# Mutating a nanobody against ribonuclease P protein component

The target was ribonuclease P protein component: MLKLKTKSEFLKVYNQGEKHFGYFQLIYFKKNNLNENRLGVVASKKTGNAVCRNKLKRLFRENFRKQDENLKQGYDIVFIAKKNAGEQFKTLSLSMIEKDSVKIFKRAKMFL

The starting nanobody, numbered sequentially along its chain, was: QVQLQESGGGLVQPGGSLRLSCAASGFTLSDHNMYWVRQAPEKGLEWVSTILVIIDRIYYKDSVKGRFTVSRDNAKNTLYLQMNSLKPEDAAQYYCAKDRPGTRRTGIERLSRGQGTQVTVSS

Here is the predicted structure of the unmutated complex.
Amino acid sequence: MLKLKTKSEFLKVYNQGEKHFGYFQLIYFKKNNLNENRLGVVASKKTGNAVCRNKLKRLFRENFRKQDENLKQGYDIVFIAKKNAGEQFKTLSLSMIEKDSVKIFKRAKMFL
Amino acid sequence: QVQLQESGGGLVQPGGSLRLSCAASGFTLSDHNMYWVRQAPEKGLEWVSTILVIIDRIYYKDSVKGRFTVSRDNAKNTLYLQMNSLKPEDAAQYYCAKDRPGTRRTGIERLSRGQGTQVTVSS
Repeated sequence: MLKLKTKSEFLKVYNQGEKHFGYFQLIYFKKNNLNENRLGVVASKKTGNAVCRNKLKRLFRENFRKQDENLKQGYDIVFIAKKNAGEQFKTLSLSMIEKDSVKIFKRAKMFL
Repeated sequence: QVQLQESGGGLVQPGGSLRLSCAASGFTLSDHNMYWVRQAPEKGLEWVSTILVIIDRIYYKDSVKGRFTVSRDNAKNTLYLQMNSLKPEDAAQYYCAKDRPGTRRTGIERLSRGQGTQVTVSS
């Protein structure tokens, strides 16, 4: 699983990509020059405490692992937690994140 | 009606300072990603700063980092760009901009921007 690592890589996605809102998450997509997708996960301090942020990031990574084989390749994909996800983090499950992201992937035409 | 009105440009000497203002109307400033962009005669539109509201972070182009500071006054619905240690290469028409309603693409040429304000740096 390739990951975005630098601030510059994230900024290119934010400034030049395409954003889609779900209920729990915002997902950015940007075509890259690779043959693989790269993952970014973000949960800011305004989303919640460290326990909350770590859970949300884990759910995003797990969701990406499960979905990536069914997605078009060659994109930088950044998952950003919305405030809703922080407010409900104790009951938030992988299936809820997955359902939310599937709607986004369909709208963005990201499925193979 | 959405409007962005930039002001505060002018002529300064190298090393000088200016503070640009961007008054927003027709929308709440703090609900949108906001941008500072600029255009010099020899260049296309150039990114300067991004205010990413969902994570409450401000990003700067490397060449202006440490010299330029973005701030907001939500009560006045106004965005500011404090520009210090100005260089001749900073001379440009400066625009504040926001995401357009209903568009998901974020490329800087697609942003809704105001008329701009001219910054000239000369000795």

All structures and binding outcomes here were computed, and none was checked by experiment.

## Step 1: Isoleucine 55 to arginine

Ile55, in the binder's CDR2, rested against target Val42 and Ser44. Compared with the starting parent, arginine was predicted to make a poorer binder. The variant had no reliable placement, but a long, charged side chain probably suited this partly nonpolar spot badly.

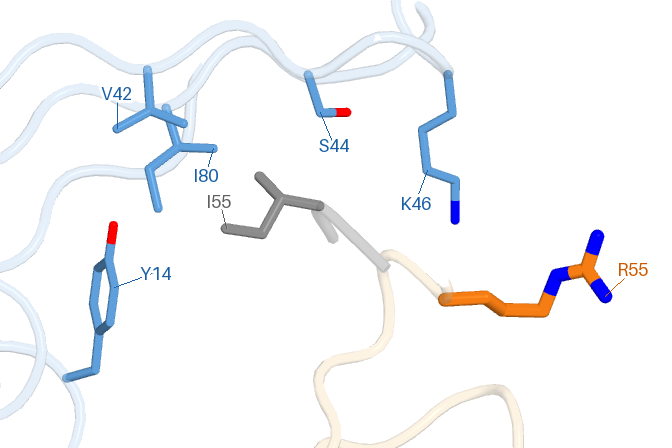
Isoleucine 55 to arginine, overlaid on the parent's pose, with the old side chain gray, the new one orange and target Tyr14, Val42, Ser44, Lys46 and Ile80 blue. These views use one predicted model apiece and draw its polar contacts as dashes; the description keeps to bonds found in a majority of the models.

## Step 2: Leucine 52 to isoleucine

Leu52 in CDR2 lay against target Tyr14. With isoleucine, the nanobody was predicted to bind more tightly, and it became the parent. The Tyr14 contact remained, while binder Trp47 lost target Asn15 and binder Thr106 lost target Lys19. Branching nearer the backbone may have steadied the loop, though the contacts did not explain the gain.

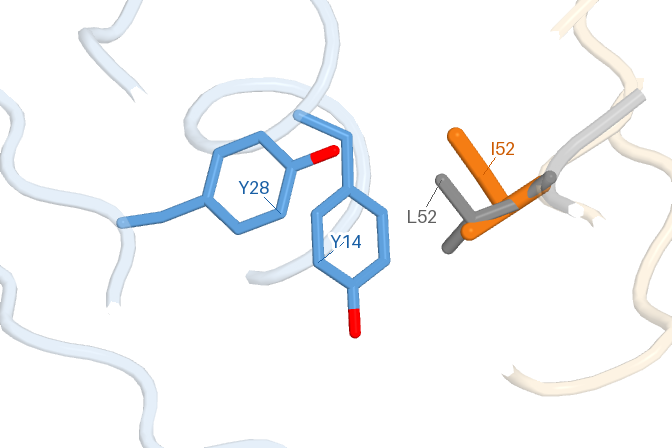
Leucine 52 to isoleucine, with target Tyr14 and Tyr28.

## Step 3: Threonine 50 to methionine

Thr50 in CDR2 hydrogen-bonded to target Asn15. The predicted outcome was a loss of affinity. No dependable complex emerged, but methionine is longer and lacks a hydroxyl, so it probably gave up that bond.

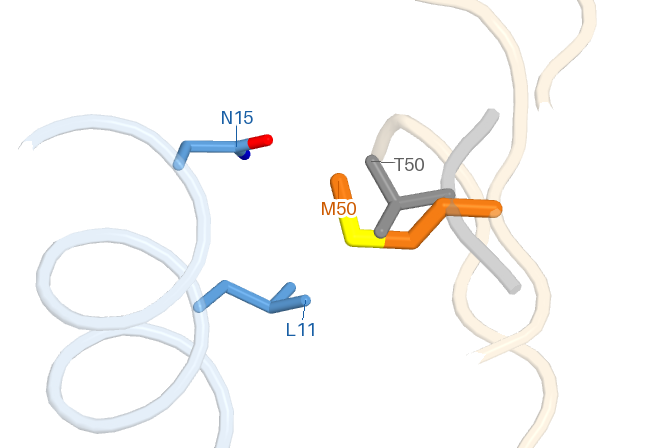
Threonine 50 to methionine, with target Leu11 and Asn15.

## Step 4: Tyrosine 59 to proline

Tyr59 in CDR2 covered target Leu11 and Tyr14. My read of the prediction was a large loss in affinity. The binding geometry was left uncertain. Proline removes both the aromatic ring and a backbone NH, so packing and local structure may both have suffered.

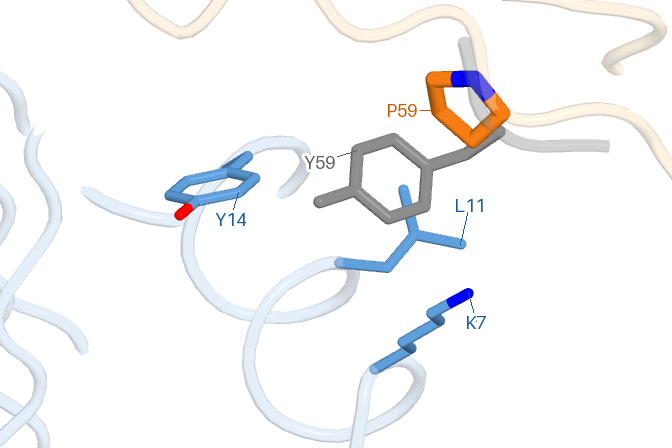
Tyrosine 59 to proline, with target Lys7, Leu11 and Tyr14.

## Step 5: Valine 53 to serine

Val53 in CDR2 had no consistent target contact in this parent. Serine was a predicted gain for binding and was carried forward. A backbone hydrogen bond from this position to target Lys46, seen in the starting design, returned, and binder Tyr59 reached target Lys7. A smaller, polar residue perhaps let the loop settle better.

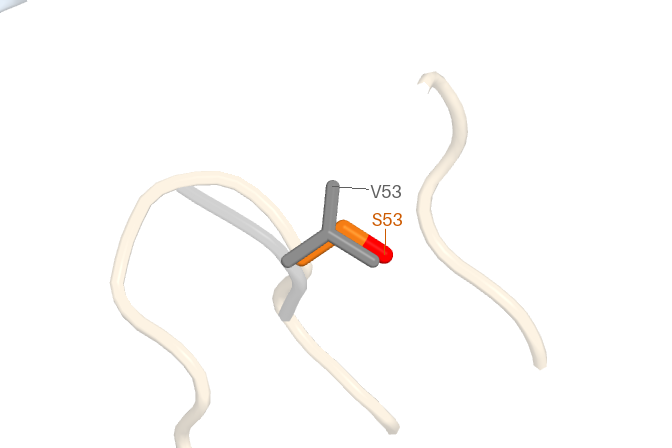
Valine 53 to serine, with no target residue near enough to draw.

## Step 6: Asparagine 33 to glutamate

Asn33 in CDR1 hydrogen-bonded to target Tyr28. Against the parent, glutamate was predicted to leave a much poorer binder. The variant could not be placed with confidence. I suspect the extra length and charge spoiled a site suited to a short, neutral amide.

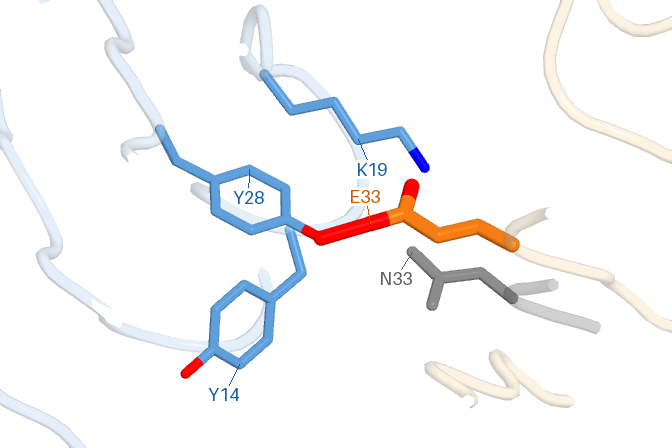
Asparagine 33 to glutamate, with target Tyr14, Lys19 and Tyr28.

## Step 7: Isoleucine 55 to methionine

Binder Ile55 by now touched target Tyr14, Val42 and Ser44. The methionine variant was modelled as binding more loosely. It kept those partners and added target Ile80, so wider contact did not mean a better fit. Holding the flexible chain still may have cost more than it returned.

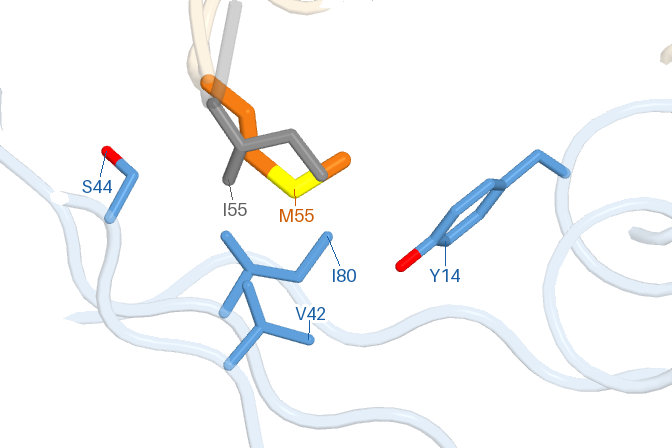
Isoleucine 55 to methionine, with target Tyr14, Val42, Ser44 and Ile80.

## Step 8: Histidine 32 to asparagine

His32 in CDR1 made no lasting contact with the target. The computed outcome was a large gain of affinity, and this variant became the parent. Asn32 made none either, so the contacts offered no explanation. An effect on loop shape, perhaps positioning neighboring Asn33, was one possibility.

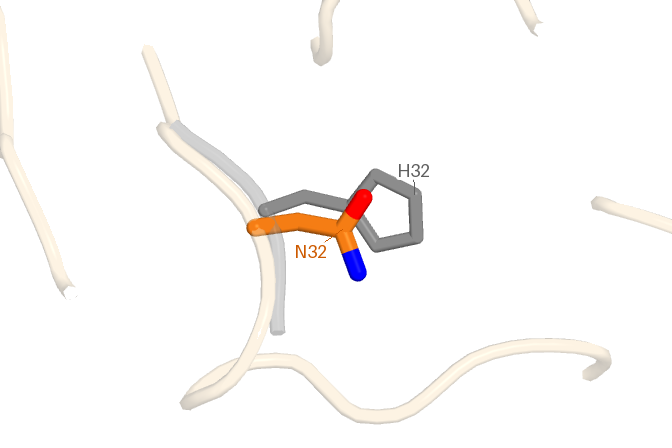
Histidine 32 to asparagine, with no target residue within drawing range.

## Step 9: Isoleucine 54 to lysine

Ile54 in CDR2 nestled against target Leu26, Ile80 and Lys82. I read the prediction as a steep drop in affinity. Lysine only grazed target Phe21, Leu26, Ser44 and Lys46, probably because its charge was unwelcome on the hydrophobic patch that isoleucine had covered.

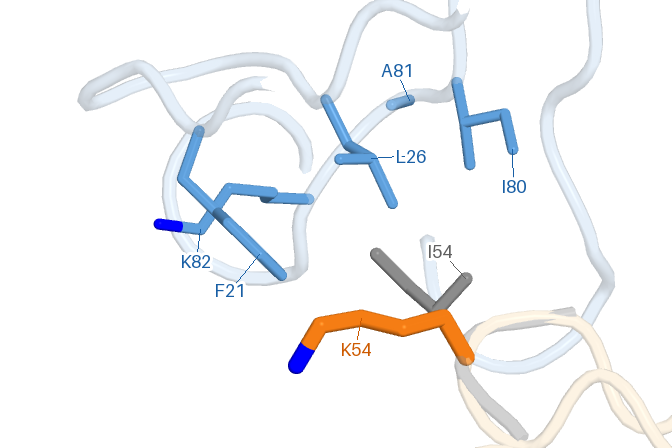
Isoleucine 54 to lysine, with target Phe21, Leu26, Ile80 and Lys82.

## Step 10: Arginine 105 to asparagine

Arg105 in CDR3 lay along target Glu18. The mutation was a large predicted loss for binding. Asparagine merely brushed target Asn15, Gln16 and Gly17, and binder Arg104 lost its hydrogen bonds to target Lys19 and His20. Arginine's reach and positive charge beside the glutamate may have held the loop in place.

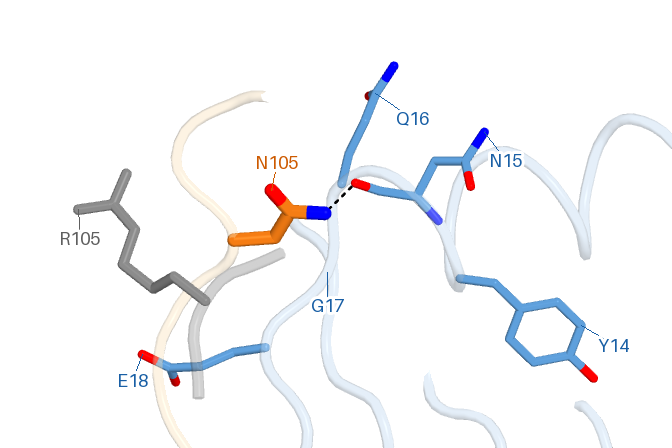
Arginine 105 to asparagine, with target Asn15, Gln16, Gly17 and Glu18.

## Step 11: Arginine 105 to tyrosine

Tyrosine next replaced the same binder arginine beside target Glu18. It was predicted to make a far poorer binder than the parent. The ring contacted target Gln16 and Glu18, while binder Arg104 lost its hydrogen bond to target His20 and its contact with target Arg107. Bulk apparently could not stand in for charge.

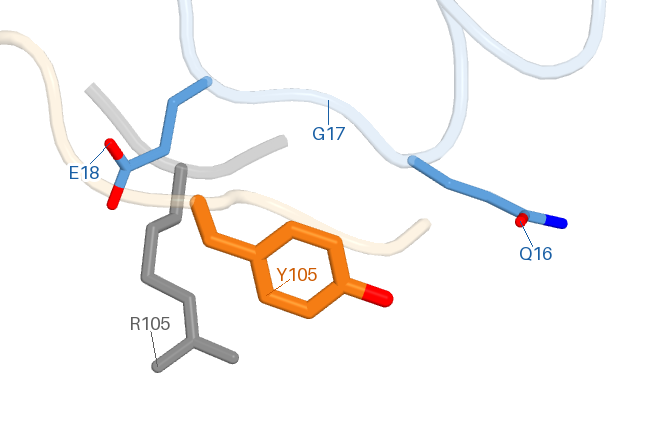
Arginine 105 to tyrosine, with target Gln16, Gly17 and Glu18.

## Step 12: Arginine 104 to tyrosine

Arg104 in CDR3 touched target Glu18, Lys19, His20 and the like-charged Arg107, hydrogen-bonding to His20 and pairing backbones with Lys19. The tyrosine variant was expected to bind much like the parent, which was retained. Tyrosine kept the backbone bond and most of the packing, suggesting that these mattered most. Losing the His20 bond may also have been offset by relief from charge repulsion.

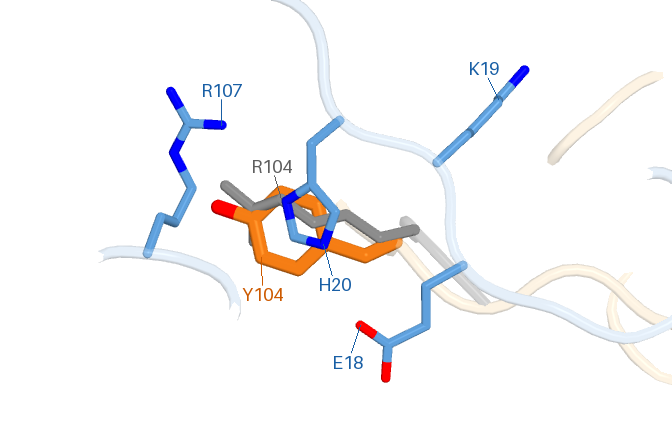
Arginine 104 to tyrosine, with target Glu18, Lys19, His20 and Arg107.

## Step 13: Aspartate 56 to tryptophan

Asp56 in CDR2 sat against target Lys46. The predicted result was a large loss of affinity. Tryptophan found no stable partner, binder Ile55 lost target Tyr14, and binder Arg104 stopped packing against target Glu18 and Arg107. A small acid probably suited the lysine, whereas the bulky ring may have shifted the interface.

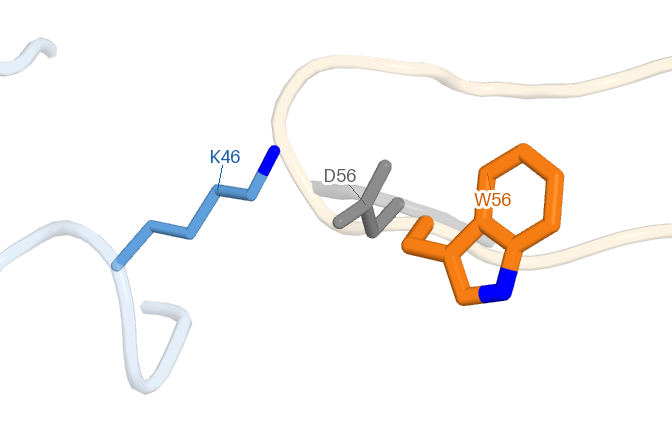
Aspartate 56 to tryptophan, with target Lys46.

## Step 14: Isoleucine 54 to aspartate

This mutation put an acid where binder Ile54 met target Leu26, Ile80 and Lys82. My reading was a severe loss in predicted affinity. Aspartate kept Leu26 and formed a salt bridge with target Lys19, but binder Asp99 lost its own bridge to that lysine. The design seemingly traded one ion pair for another while giving up hydrophobic packing.

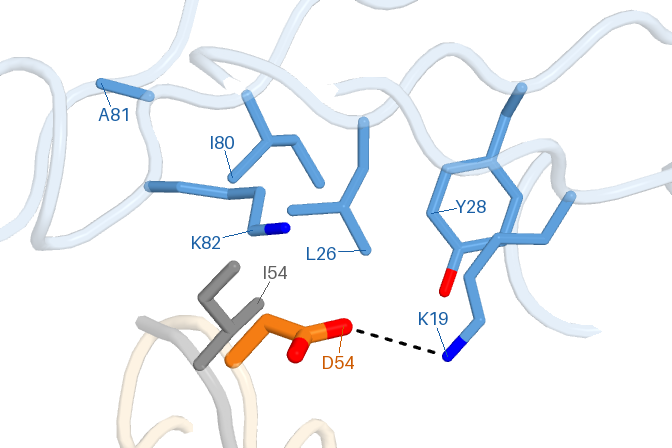
Isoleucine 54 to aspartate, with target Lys19, Leu26, Ile80 and Lys82.

## Step 15: Isoleucine 55 to leucine

Binder Ile55 contacted target Tyr14, Val42 and Ser44. Leucine was binding-neutral in the prediction and was not adopted. It exchanged Ser44 for target Ile80, and binder Tyr59 lost target Lys7. Taken with arginine and methionine, this suggested a preference for a branched, nonpolar side chain.

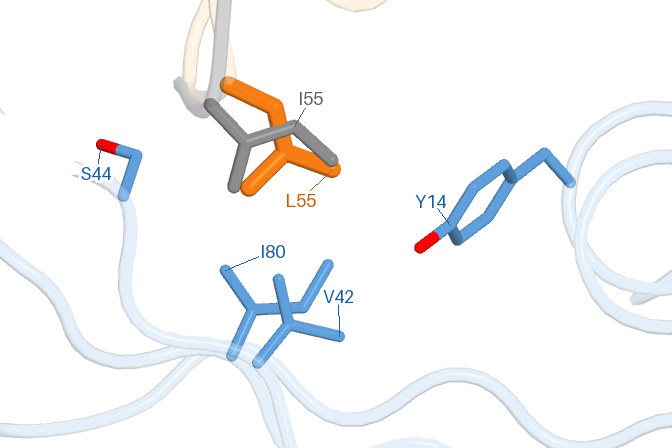
Isoleucine 55 to leucine, with target Tyr14, Val42, Ser44 and Ile80.

## Step 16: Tyrosine 59 to phenylalanine

Binder Tyr59 leaned on target Lys7, Leu11 and Tyr14. Phenylalanine was predicted to leave binding essentially unchanged, so tyrosine stayed. The same contacts survived. Set beside the proline result, this implied that the ring mattered and the hydroxyl was dispensable.

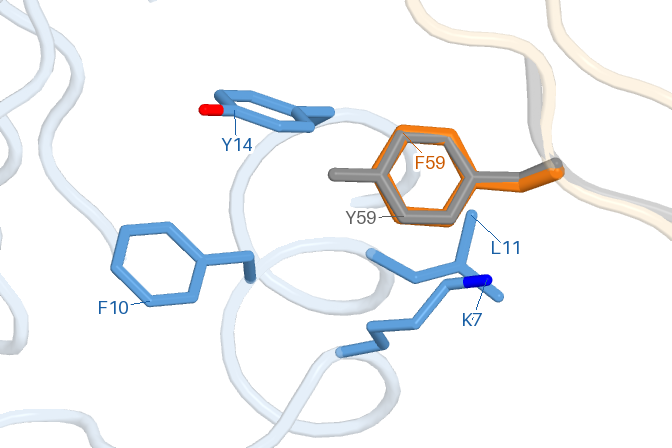
Tyrosine 59 to phenylalanine, with target Lys7, Phe10, Leu11 and Tyr14.

## Step 17: Arginine 57 to tyrosine

Arg57 in CDR2 sat near another positive charge, target Lys7. With tyrosine, the nanobody was predicted to bind far more loosely. No trustworthy arrangement emerged, and the parent's contacts did not explain why removing an apparent repulsion hurt. Arginine may have supported the loop itself.

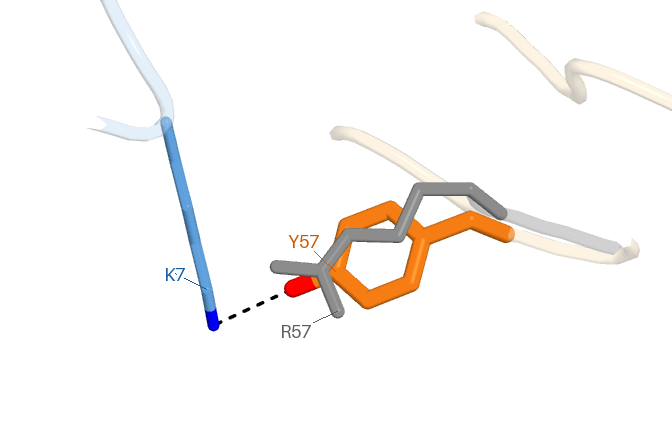
Arginine 57 to tyrosine, with target Lys7.

## Step 18: Isoleucine 54 to arginine

Arginine replaced binder Ile54 on the patch formed by target Leu26, Ile80 and Lys82. The modelled outcome was a loss of affinity. It made only glancing contact with target Phe21, Leu26, Ser44, Lys46 and Lys82. Although it cost less than lysine or aspartate, charge again seemed a poor substitute for nonpolar packing.

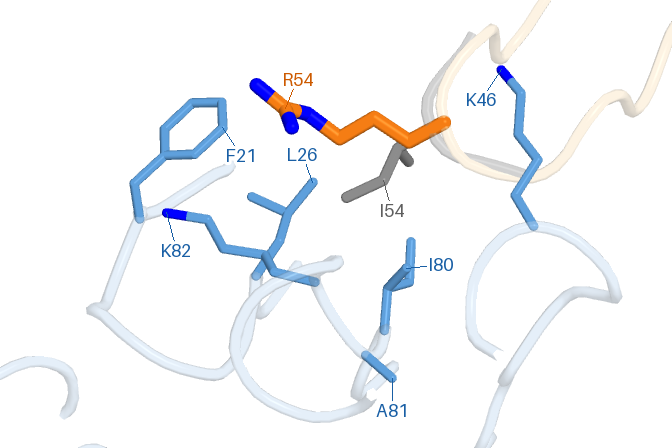
Isoleucine 54 to arginine, with target Phe21, Leu26, Lys46, Ile80 and Lys82.

## Step 19: Arginine 105 to leucine

Leucine took the place of binder Arg105 against target Glu18. My read here was a large loss in computed affinity. Leucine still touched Glu18, though binder Arg104 no longer packed against target Arg107. Since asparagine, tyrosine and leucine all fared badly, positive charge was the likeliest missing feature.

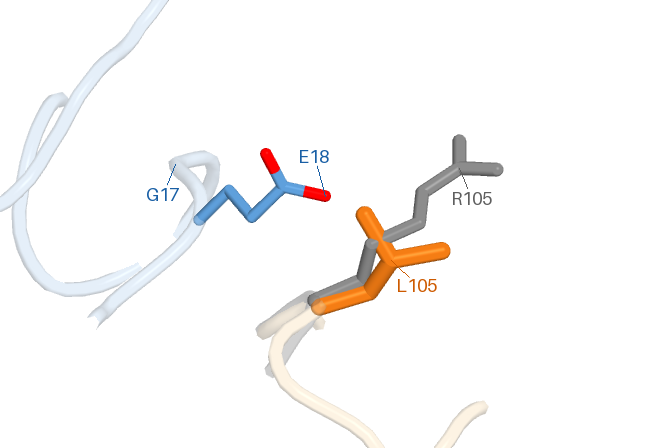
Arginine 105 to leucine, with target Gly17 and Glu18.

## The best design and what this target wants

The best design combined leucine 52 to isoleucine, valine 53 to serine and histidine 32 to asparagine, and was predicted to bind far better than the start.

Its sequence was: QVQLQESGGGLVQPGGSLRLSCAASGFTLSDNNMYWVRQAPEKGLEWVSTIISIIDRIYYKDSVKGRFTVSRDNAKNTLYLQMNSLKPEDAAQYYCAKDRPGTRRTGIERLSRGQGTQVTVSS

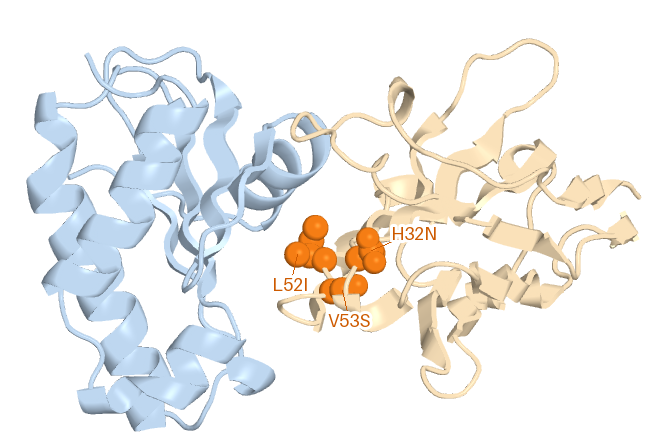
The final complex, with the target pale blue, the binder pale orange and side chains that differ from the start as orange spheres.

In the binder's CDR2, the predictions favored nonpolar packing: Ile52 on target Tyr14, Ile54 on target Leu26 and Ile80, isoleucine or leucine at 55 by target Val42, and an aromatic ring at 59 over target Leu11 and Tyr14. Around these they favored short polar residues, with binder Asn33, Thr50 and Asp56 facing target Tyr28, Asn15 and Lys46, respectively. Binder Asn32, Ser53 and Arg57 were also preferred, possibly for indirect reasons.

In CDR3, they favored Arg105 beside target Glu18, while position 104 accepted arginine or tyrosine with its backbone bond intact. Binder Asp99 formed a salt bridge with target Lys19, and binder Thr106 and Gly107 bonded to the target backbone around Asn15, though none of these was varied.

The predictions argued against charge at binder positions 33, 54 and 55, methionine at 50 or 55, tryptophan at 56, tyrosine at 57, proline at 59 and neutral replacements at 105.